# A nanobody against fucolectin-1-like

The target is fucolectin-1-like from Patella vulgata, possibly a single domain of that protein.

Target sequence: DPWWQVDLQNTYNITSVTISNRVDDKQDVGHRLSDTSIIVYETTPSPSTAFTVCKFIPGIFGCTIRTFECDGVAIGRWVRITKPTDVLTLCEVEVRGTMI

Starting nanobody, numbered sequentially along the chain: QVQLQESGGGLVQAGGSLRLSCAASERTFRINLMGWFRQGPGKEREFAAAIKRLRDSTYYADSVKGRFTISRDNDKNTVYLQMNSLKPDDTAVYYCAADLEVSTGRNVGEGRYDYWGQGTQVTVSS

Co-folded model of the target and the binder:
Amino acid sequence: DPWWQVDLQNTYNITSVTISNRVDDKQDVGHRLSDTSIIVYETTPSPSTAFTVCKFIPGIFGCTIRTFECDGVAIGRWVRITKPTDVLTLCEVEVRGTMI
Amino acid sequence: QVQLQESGGGLVQAGGSLRLSCAASERTFRINLMGWFRQGPGKEREFAAAIKRLRDSTYYADSVKGRFTISRDNDKNTVYLQMNSLKPDDTAVYYCAADLEVSTGRNVGEGRYDYWGQGTQVTVSS
């Protein structure tokens, strides 16, 4: 399961994540997001570490840029974008959050 | 509520240097983005430099890159703008600005900042 991750170096209430997907004239080049999860960890990520789901994005996301607001309260320090397929390719990821 | 106070402005000859300071009323480690903006005579306010708490990442306008350096001292709750090789076109009121929200993105533009100082005048003579 491929993933992208950032350590915010402090704990925040995560409000939104903006994903800039690569633009390609071929829709199947592995640049589209498919069933992507945006998840938040309070403690160091590992296979057994508990997390909160900020957003689940079902199906194919083909837009070049889109902002996803977390569905509920997502408090943590690490933000991970993951998907079940073999390839995750992103141009830019912006995480936004507020102080607790 | 954050209060910002700029200092260090003044009159300097072209080619000279100045160091601006921006003192924050709150602890700077709680401020995720600090920036400097400037407004020259008859011009709109424009971005000059910014520093993020996250990894101390720095950002500069093309017009000042290589000449200005932004830095911060969390112990003194102060952000600095070292301005070298000053030109008459650098004449402006310089404003310090702050944003408490964390962001990993590259947008450091004027709309990000909720708190602003009163400004300090820098005048560069030929």

All structures and binding outcomes here are computational estimates, and none has been measured.

## CDR3 and the target strand from E92 to G97

The first mutant makes two CDR3 edits to the starting design, E101Y and T104I. In that template, E101 forms a salt bridge with target R96, and T104 hydrogen-bonds to the backbone of target V93 and V95. Should the pair be adopted, the target is predicted to be held more weakly. No reliable bound arrangement emerges. Losing the charge pair or the threonine hydroxyl could be responsible, but this mutant cannot separate them.

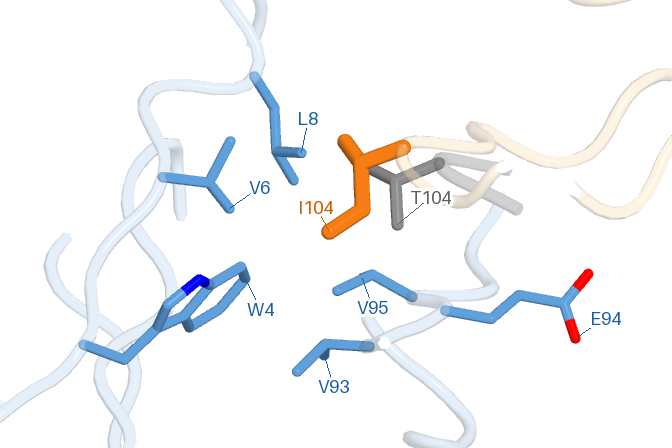
T104I near target V6, L8 and V93 to V95, with the old side chain gray, the new one orange and target residues blue, as in all close-ups. Dashes in these pictures mark polar contacts in a single prediction; some don't hold up in repeat predictions, and the text doesn't count them.

R106F replaces a CDR3 arginine that only grazes target E92. Its predicted effect on binding is about nil, so the template stays. F106 rests against E92 and hydrogen-bonds to it through the main chain, while binder V102 gains a backbone hydrogen bond to target R96. These additions apparently bring little net benefit.

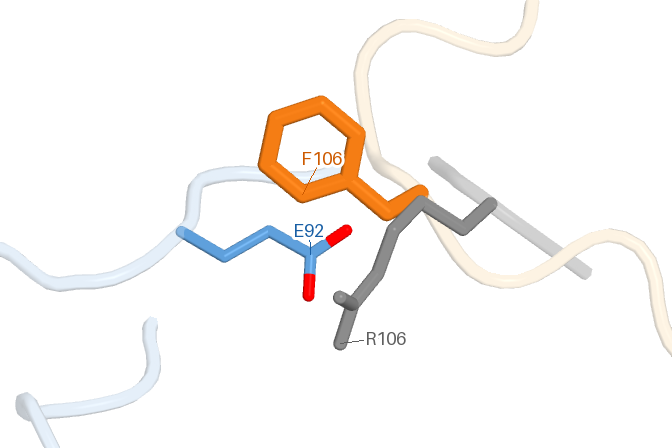
R106F beside target E92.

L54F and S103F introduce aromatic rings in two loops. L54 in CDR2 lies against target L8 and Q9, and S103 in CDR3 hydrogen-bonds to target E94. In silico, affinity declines relative to the template, and the complex has no convincing geometry. One or both rings may be too bulky for the available space.

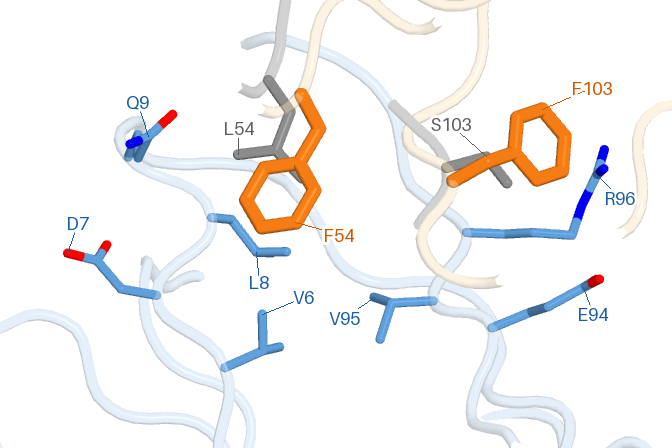
S103F and L54F with target V6 to Q9 and E94 to R96.

S103I and G105P both alter CDR3, replacing the serine that bonds to target E94 and a glycine that just brushes it. The pair is predicted to be highly favorable for binding and becomes the template. I103 nestles among target L8, Y12, V95, R96 and G97 and pairs its backbone with V95. P105 still makes only glancing contact with E94.

The surrounding loop also shifts. Binder E101 takes over from V102 as the backbone partner of target G97, V102 moves from target Y12 to E94, and R106 gains a backbone hydrogen bond to E94. In CDR1, N32 loses its bond to Y12. Isoleucine probably fills a hydrophobic patch that serine cannot, while proline may stiffen the loop, but their contributions are not isolated.

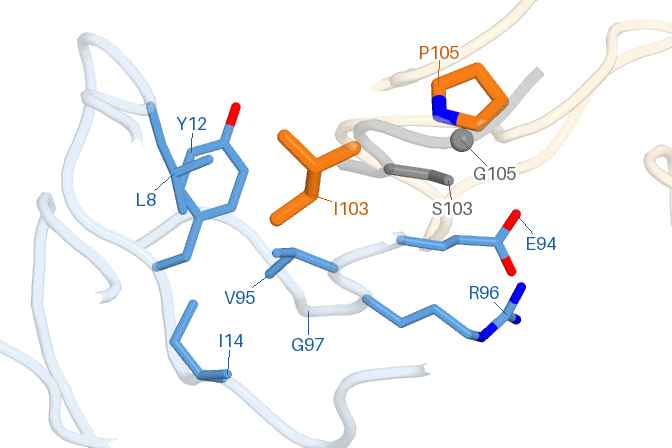
S103I and G105P with target L8, Y12, I14 and E94 to G97.

## The patch around target L8, Y12 and V95

I103T and R112K change the isoleucine in this patch and a CDR3 arginine that forms a salt bridge with target E94, close to the like-charged R96. The expectation is that they weaken binding greatly. The mutant finds no dependable placement. Threonine keeps the branched shape but is smaller and more polar, which probably suits the patch poorly. Lysine preserves the charge at 112, though its different geometry may also matter.

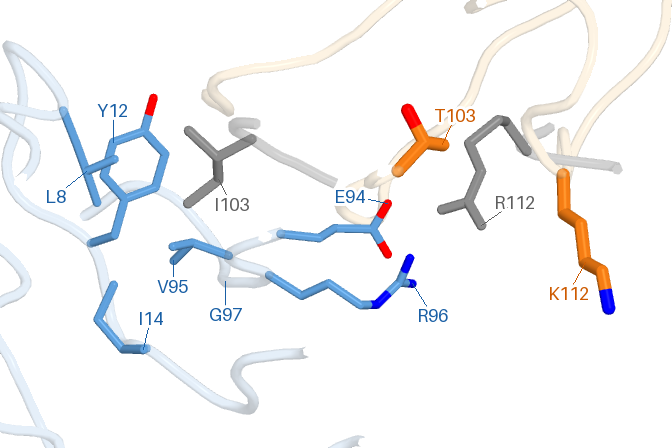
I103T and R112K laid onto the template's pose, with target L8, Y12 and E94 to G97.

L54P and I103N replace the two binder side chains that flank target L8, with L54 also touching Q9 and I103 reaching Y12 and V95 to G97. Should they be adopted, the modelled hold on the target becomes far weaker. No trustworthy complex is obtained. Asparagine would put a polar amide against nonpolar groups, and proline could distort CDR2.

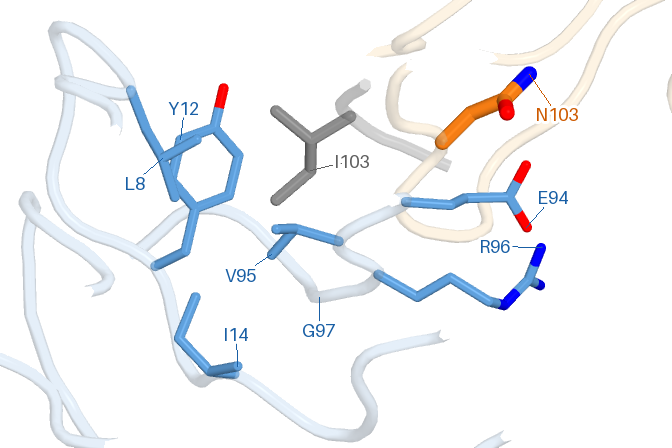
I103N laid onto the template's pose, among target L8, Y12 and E94 to G97.

I103F enlarges the residue in the same patch, and R106K accompanies it. In this template, R106 contacts target I65, E92 and E94, with a salt bridge to E92 and a backbone hydrogen bond to E94. The predicted effect is strongly unfavorable, and the binding mode is unresolved. Both mutants with F103 fare poorly, suggesting that shape matters alongside hydrophobicity, although each carries another edit.

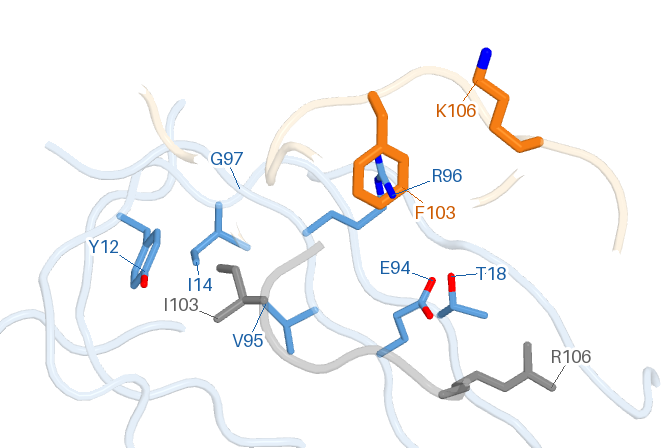
I103F and R106K laid onto the template's pose, with target Y12, I14, T18 and E94 to G97.

## Around target V6, Q9 and M99

R53V shortens a CDR2 residue that now leans on target M99, and T104Y replaces the threonine bonded to the backbone of target V93 and V95. In silico, affinity falls far below the template's. V53 has no persistent partner. Y104 reaches target W4, V6 and V95 and keeps the backbone pairing with V95, but its side chain no longer bonds to the strand.

Elsewhere, binder F29 leaves target M99, and binder R55 and R106 lose their backbone hydrogen bonds to target Q9 and E94. The large ring may push the binder out of position, or the loss of R53 may loosen it.

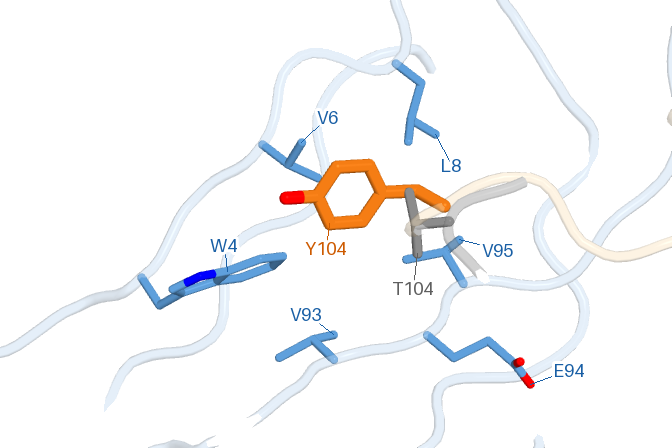
T104Y with target W4, V6, L8 and V93 to V95.

F29W enlarges the CDR1 ring lying on target M99, while L54V trims the leucine against target L8 and Q9. The combination is predicted to be unfavorable for binding. W29 still meets M99, but V54 touches only L8. The shorter reach of valine is a plausible cause, although the tryptophan may contribute.

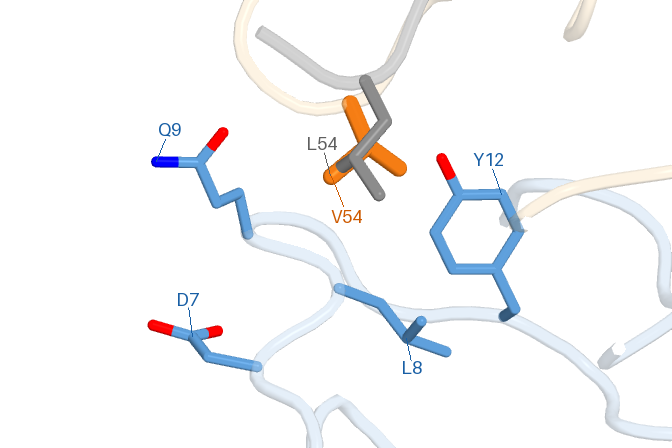
L54V near target D7, L8, Q9 and Y12.

## Side chains over target E94 and R96

V102L lengthens a CDR3 side chain that rests on target E94. The expectation is that it strengthens binding, and it joins the template. L102 spans both E94 and R96, while binder E101 gains a hydrogen bond to target T15 and packing against G97. Because this edit stands alone, the gain belongs to it. Leucine probably covers the aliphatic stems of the two charged residues better than valine does.

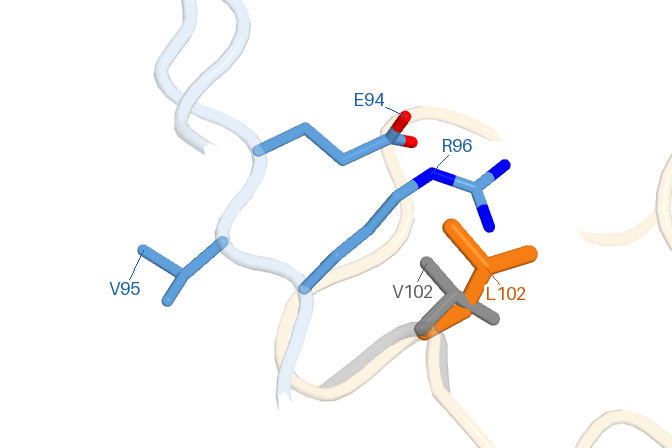
V102L over target E94, V95 and R96.

R106F returns on this template, where R106 lies along target E92 and E94 and holds E94 by a salt bridge and a backbone hydrogen bond. Should the edit be adopted, the target is predicted to be held about equally tightly, so arginine stays. F106 keeps the backbone bond and spreads over target T18, S20 and E92 to E94. The salt bridge disappears, as do the contacts of binder E101 with target T15 and the face of G97. Broader packing may simply offset those losses.

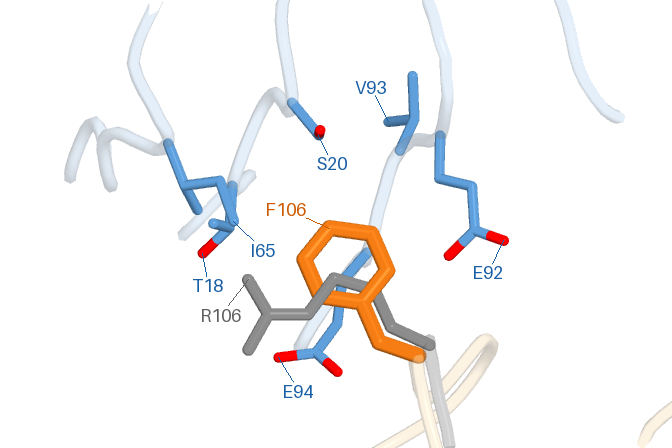
R106F with target T18, S20, I65 and E92 to E94.

## CDR2 at target D7 and Q9

R55Y replaces a CDR2 arginine that hydrogen-bonds to the backbone of target D7, lies against Q9 and bonds to Q9 through its own main chain. The computed effect on binding is negligible, and the template is unchanged. Y55 gives up D7 but still touches and hydrogen-bonds to Q9, while binder E101 gains contact with target R96. Either large, polar-tipped side chain seems able to serve here.

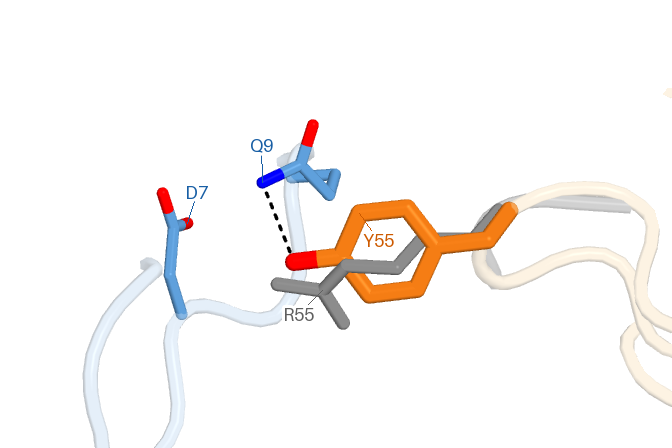
R55Y beside target D7 and Q9.

## Along target V95 to G97

N32W replaces a CDR1 asparagine now bonded to the backbone of target G97, and I103D replaces the isoleucine lodged among target L8, Y12 and V95 to G97. In silico, affinity drops steeply relative to the template, with no credible docking. Burying a carboxylate in that patch is likely to be costly, and tryptophan could crowd the space near G97.

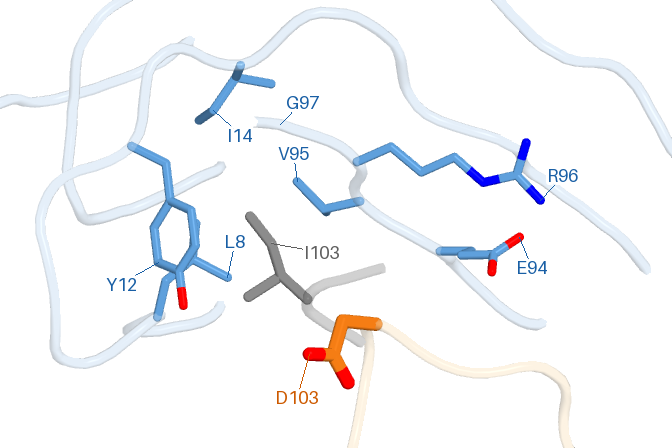
I103D among target L8, Y12, I14 and E94 to G97.

E101Y comes next with I103S, which restores the starting serine in place of the isoleucine beside target L8 and Y12. E101 hydrogen-bonds to target T15, contacts G97 and T98, and pairs its backbone with G97. The pair is predicted to be very unfavorable for binding, and no well-defined complex results. Serine presumably leaves the patch underfilled, even with P105 present. Tyrosine at 101 is again suspect, but it is never tested alone.

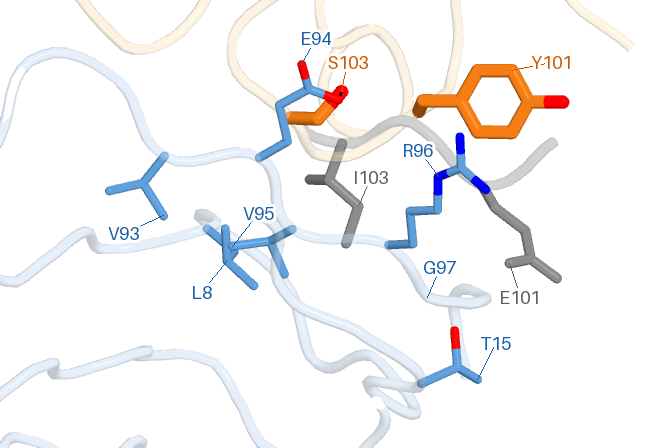
E101Y and I103S with target L8, T15 and V93 to G97.

L102V shortens the leucine over target E94 and R96, and T104K replaces the threonine bonded to the backbone of target V93 and V95. They are expected to weaken binding sharply, and the binder's position becomes uncertain. The reversion undoes a known predicted gain. Since earlier templates dock with V102, the further damage probably comes from putting a charged lysine near nonpolar target side chains.

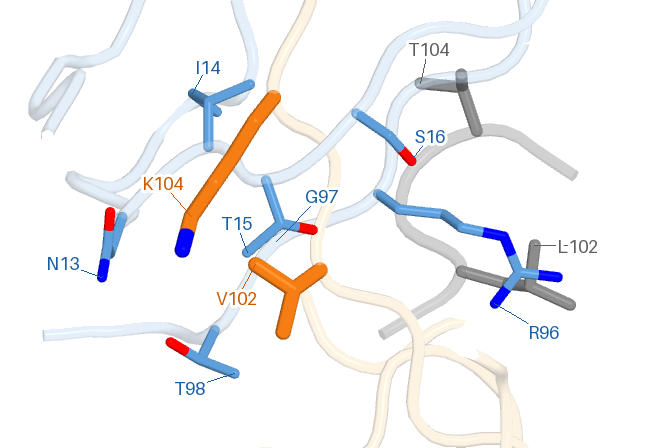
T104K and L102V laid onto the template's pose, with target N13 to S16 and R96 to T98.

## The two ends of the strand, and the Q9 loop

R30G removes a CDR1 side chain that hydrogen-bonds to the backbone of target M99. With it, T104I replaces the threonine that bonds to target V93 and V95. Should both be adopted, the target is predicted to be held more tightly, and this mutant becomes the template. G30 makes no lasting contact. I104 keeps the backbone pairing with V95 and fits against target V6, L8 and V95. Binder E101 adds contact with target R96, and binder R106 shifts from target E92 to T18.

Extending the hydrophobic contact next to I103 is the likeliest explanation, although R30G may help. T104I also appears in the first, poorer mutant, so either E101Y causes that decline or I104 needs the remodelled loop.

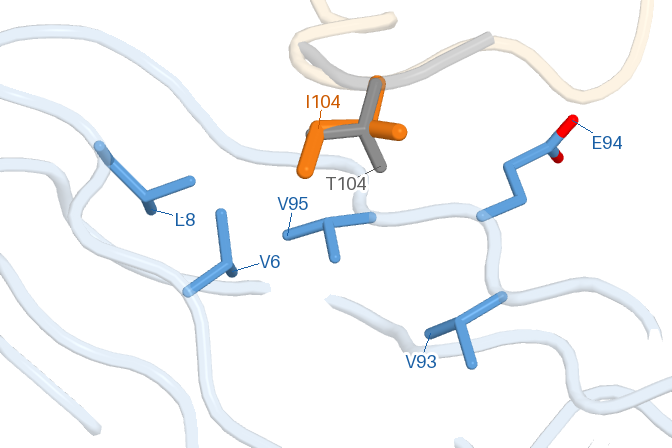
T104I with target V6, L8 and V93 to V95.

R55D reverses the charge of the CDR2 residue engaging target D7 and Q9, and L102V shortens the leucine on target E94 and R96. The predicted effect is strongly unfavorable. D55 loses the hydrogen bonds and only skims Q9. V102 still reaches E94 and R96, and binder D99 gains a salt bridge with R96. Aspartate is probably too short and may be repelled by target D7, while the return to valine likely adds to the loss.

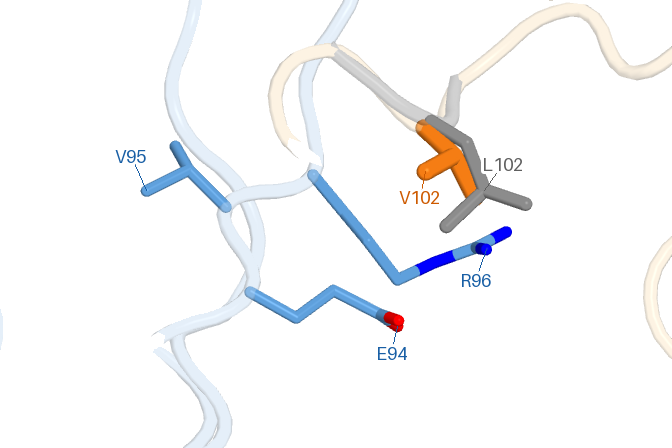
L102V over target E94, V95 and R96.

## What this target wants from a binder

The best design carries R30G, V102L, S103I, T104I and G105P. It is predicted to bind far better than the starting nanobody, with a confidently modelled interface.

Final sequence: QVQLQESGGGLVQAGGSLRLSCAASERTFGINLMGWFRQGPGKEREFAAAIKRLRDSTYYADSVKGRFTISRDNDKNTVYLQMNSLKPDDTAVYYCAADLELIIPRNVGEGRYDYWGQGTQVTVSS

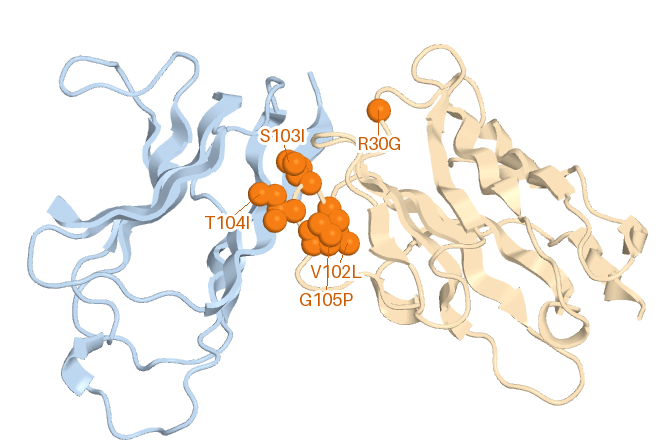
The final complex, with the target pale blue, the binder pale orange and side chains that differ from the start as orange spheres.

The predictions favor a CDR3 that runs along target E94 to G97, pairing its backbone with G97 through position 101 and with V95 through 103 and 104. Medium-sized aliphatic side chains suit this stretch: leucine at 102 over target E94 and R96, isoleucine at 103 by target L8 and Y12, and isoleucine at 104 by target V6 and L8. Only the leucine's benefit is isolated, and P105 and G30 each arrive with a partner edit.

Around this core, the favored design keeps binder E101 for target T15 and R96, R112 for target E94, N32 for target G97, R53 for target M99, and L54 for target L8 and Q9. Binder position 55 accepts arginine or tyrosine, and 106 accepts arginine or phenylalanine, without a clear predicted difference.

The predictions argue against polar, charged or aromatic replacements for I103, tyrosine or lysine at 104, tyrosine at 101, aspartate at 55, and replacing L54 with valine, proline or phenylalanine. All these warnings come from paired edits, and the most consistent is to leave I103 in place.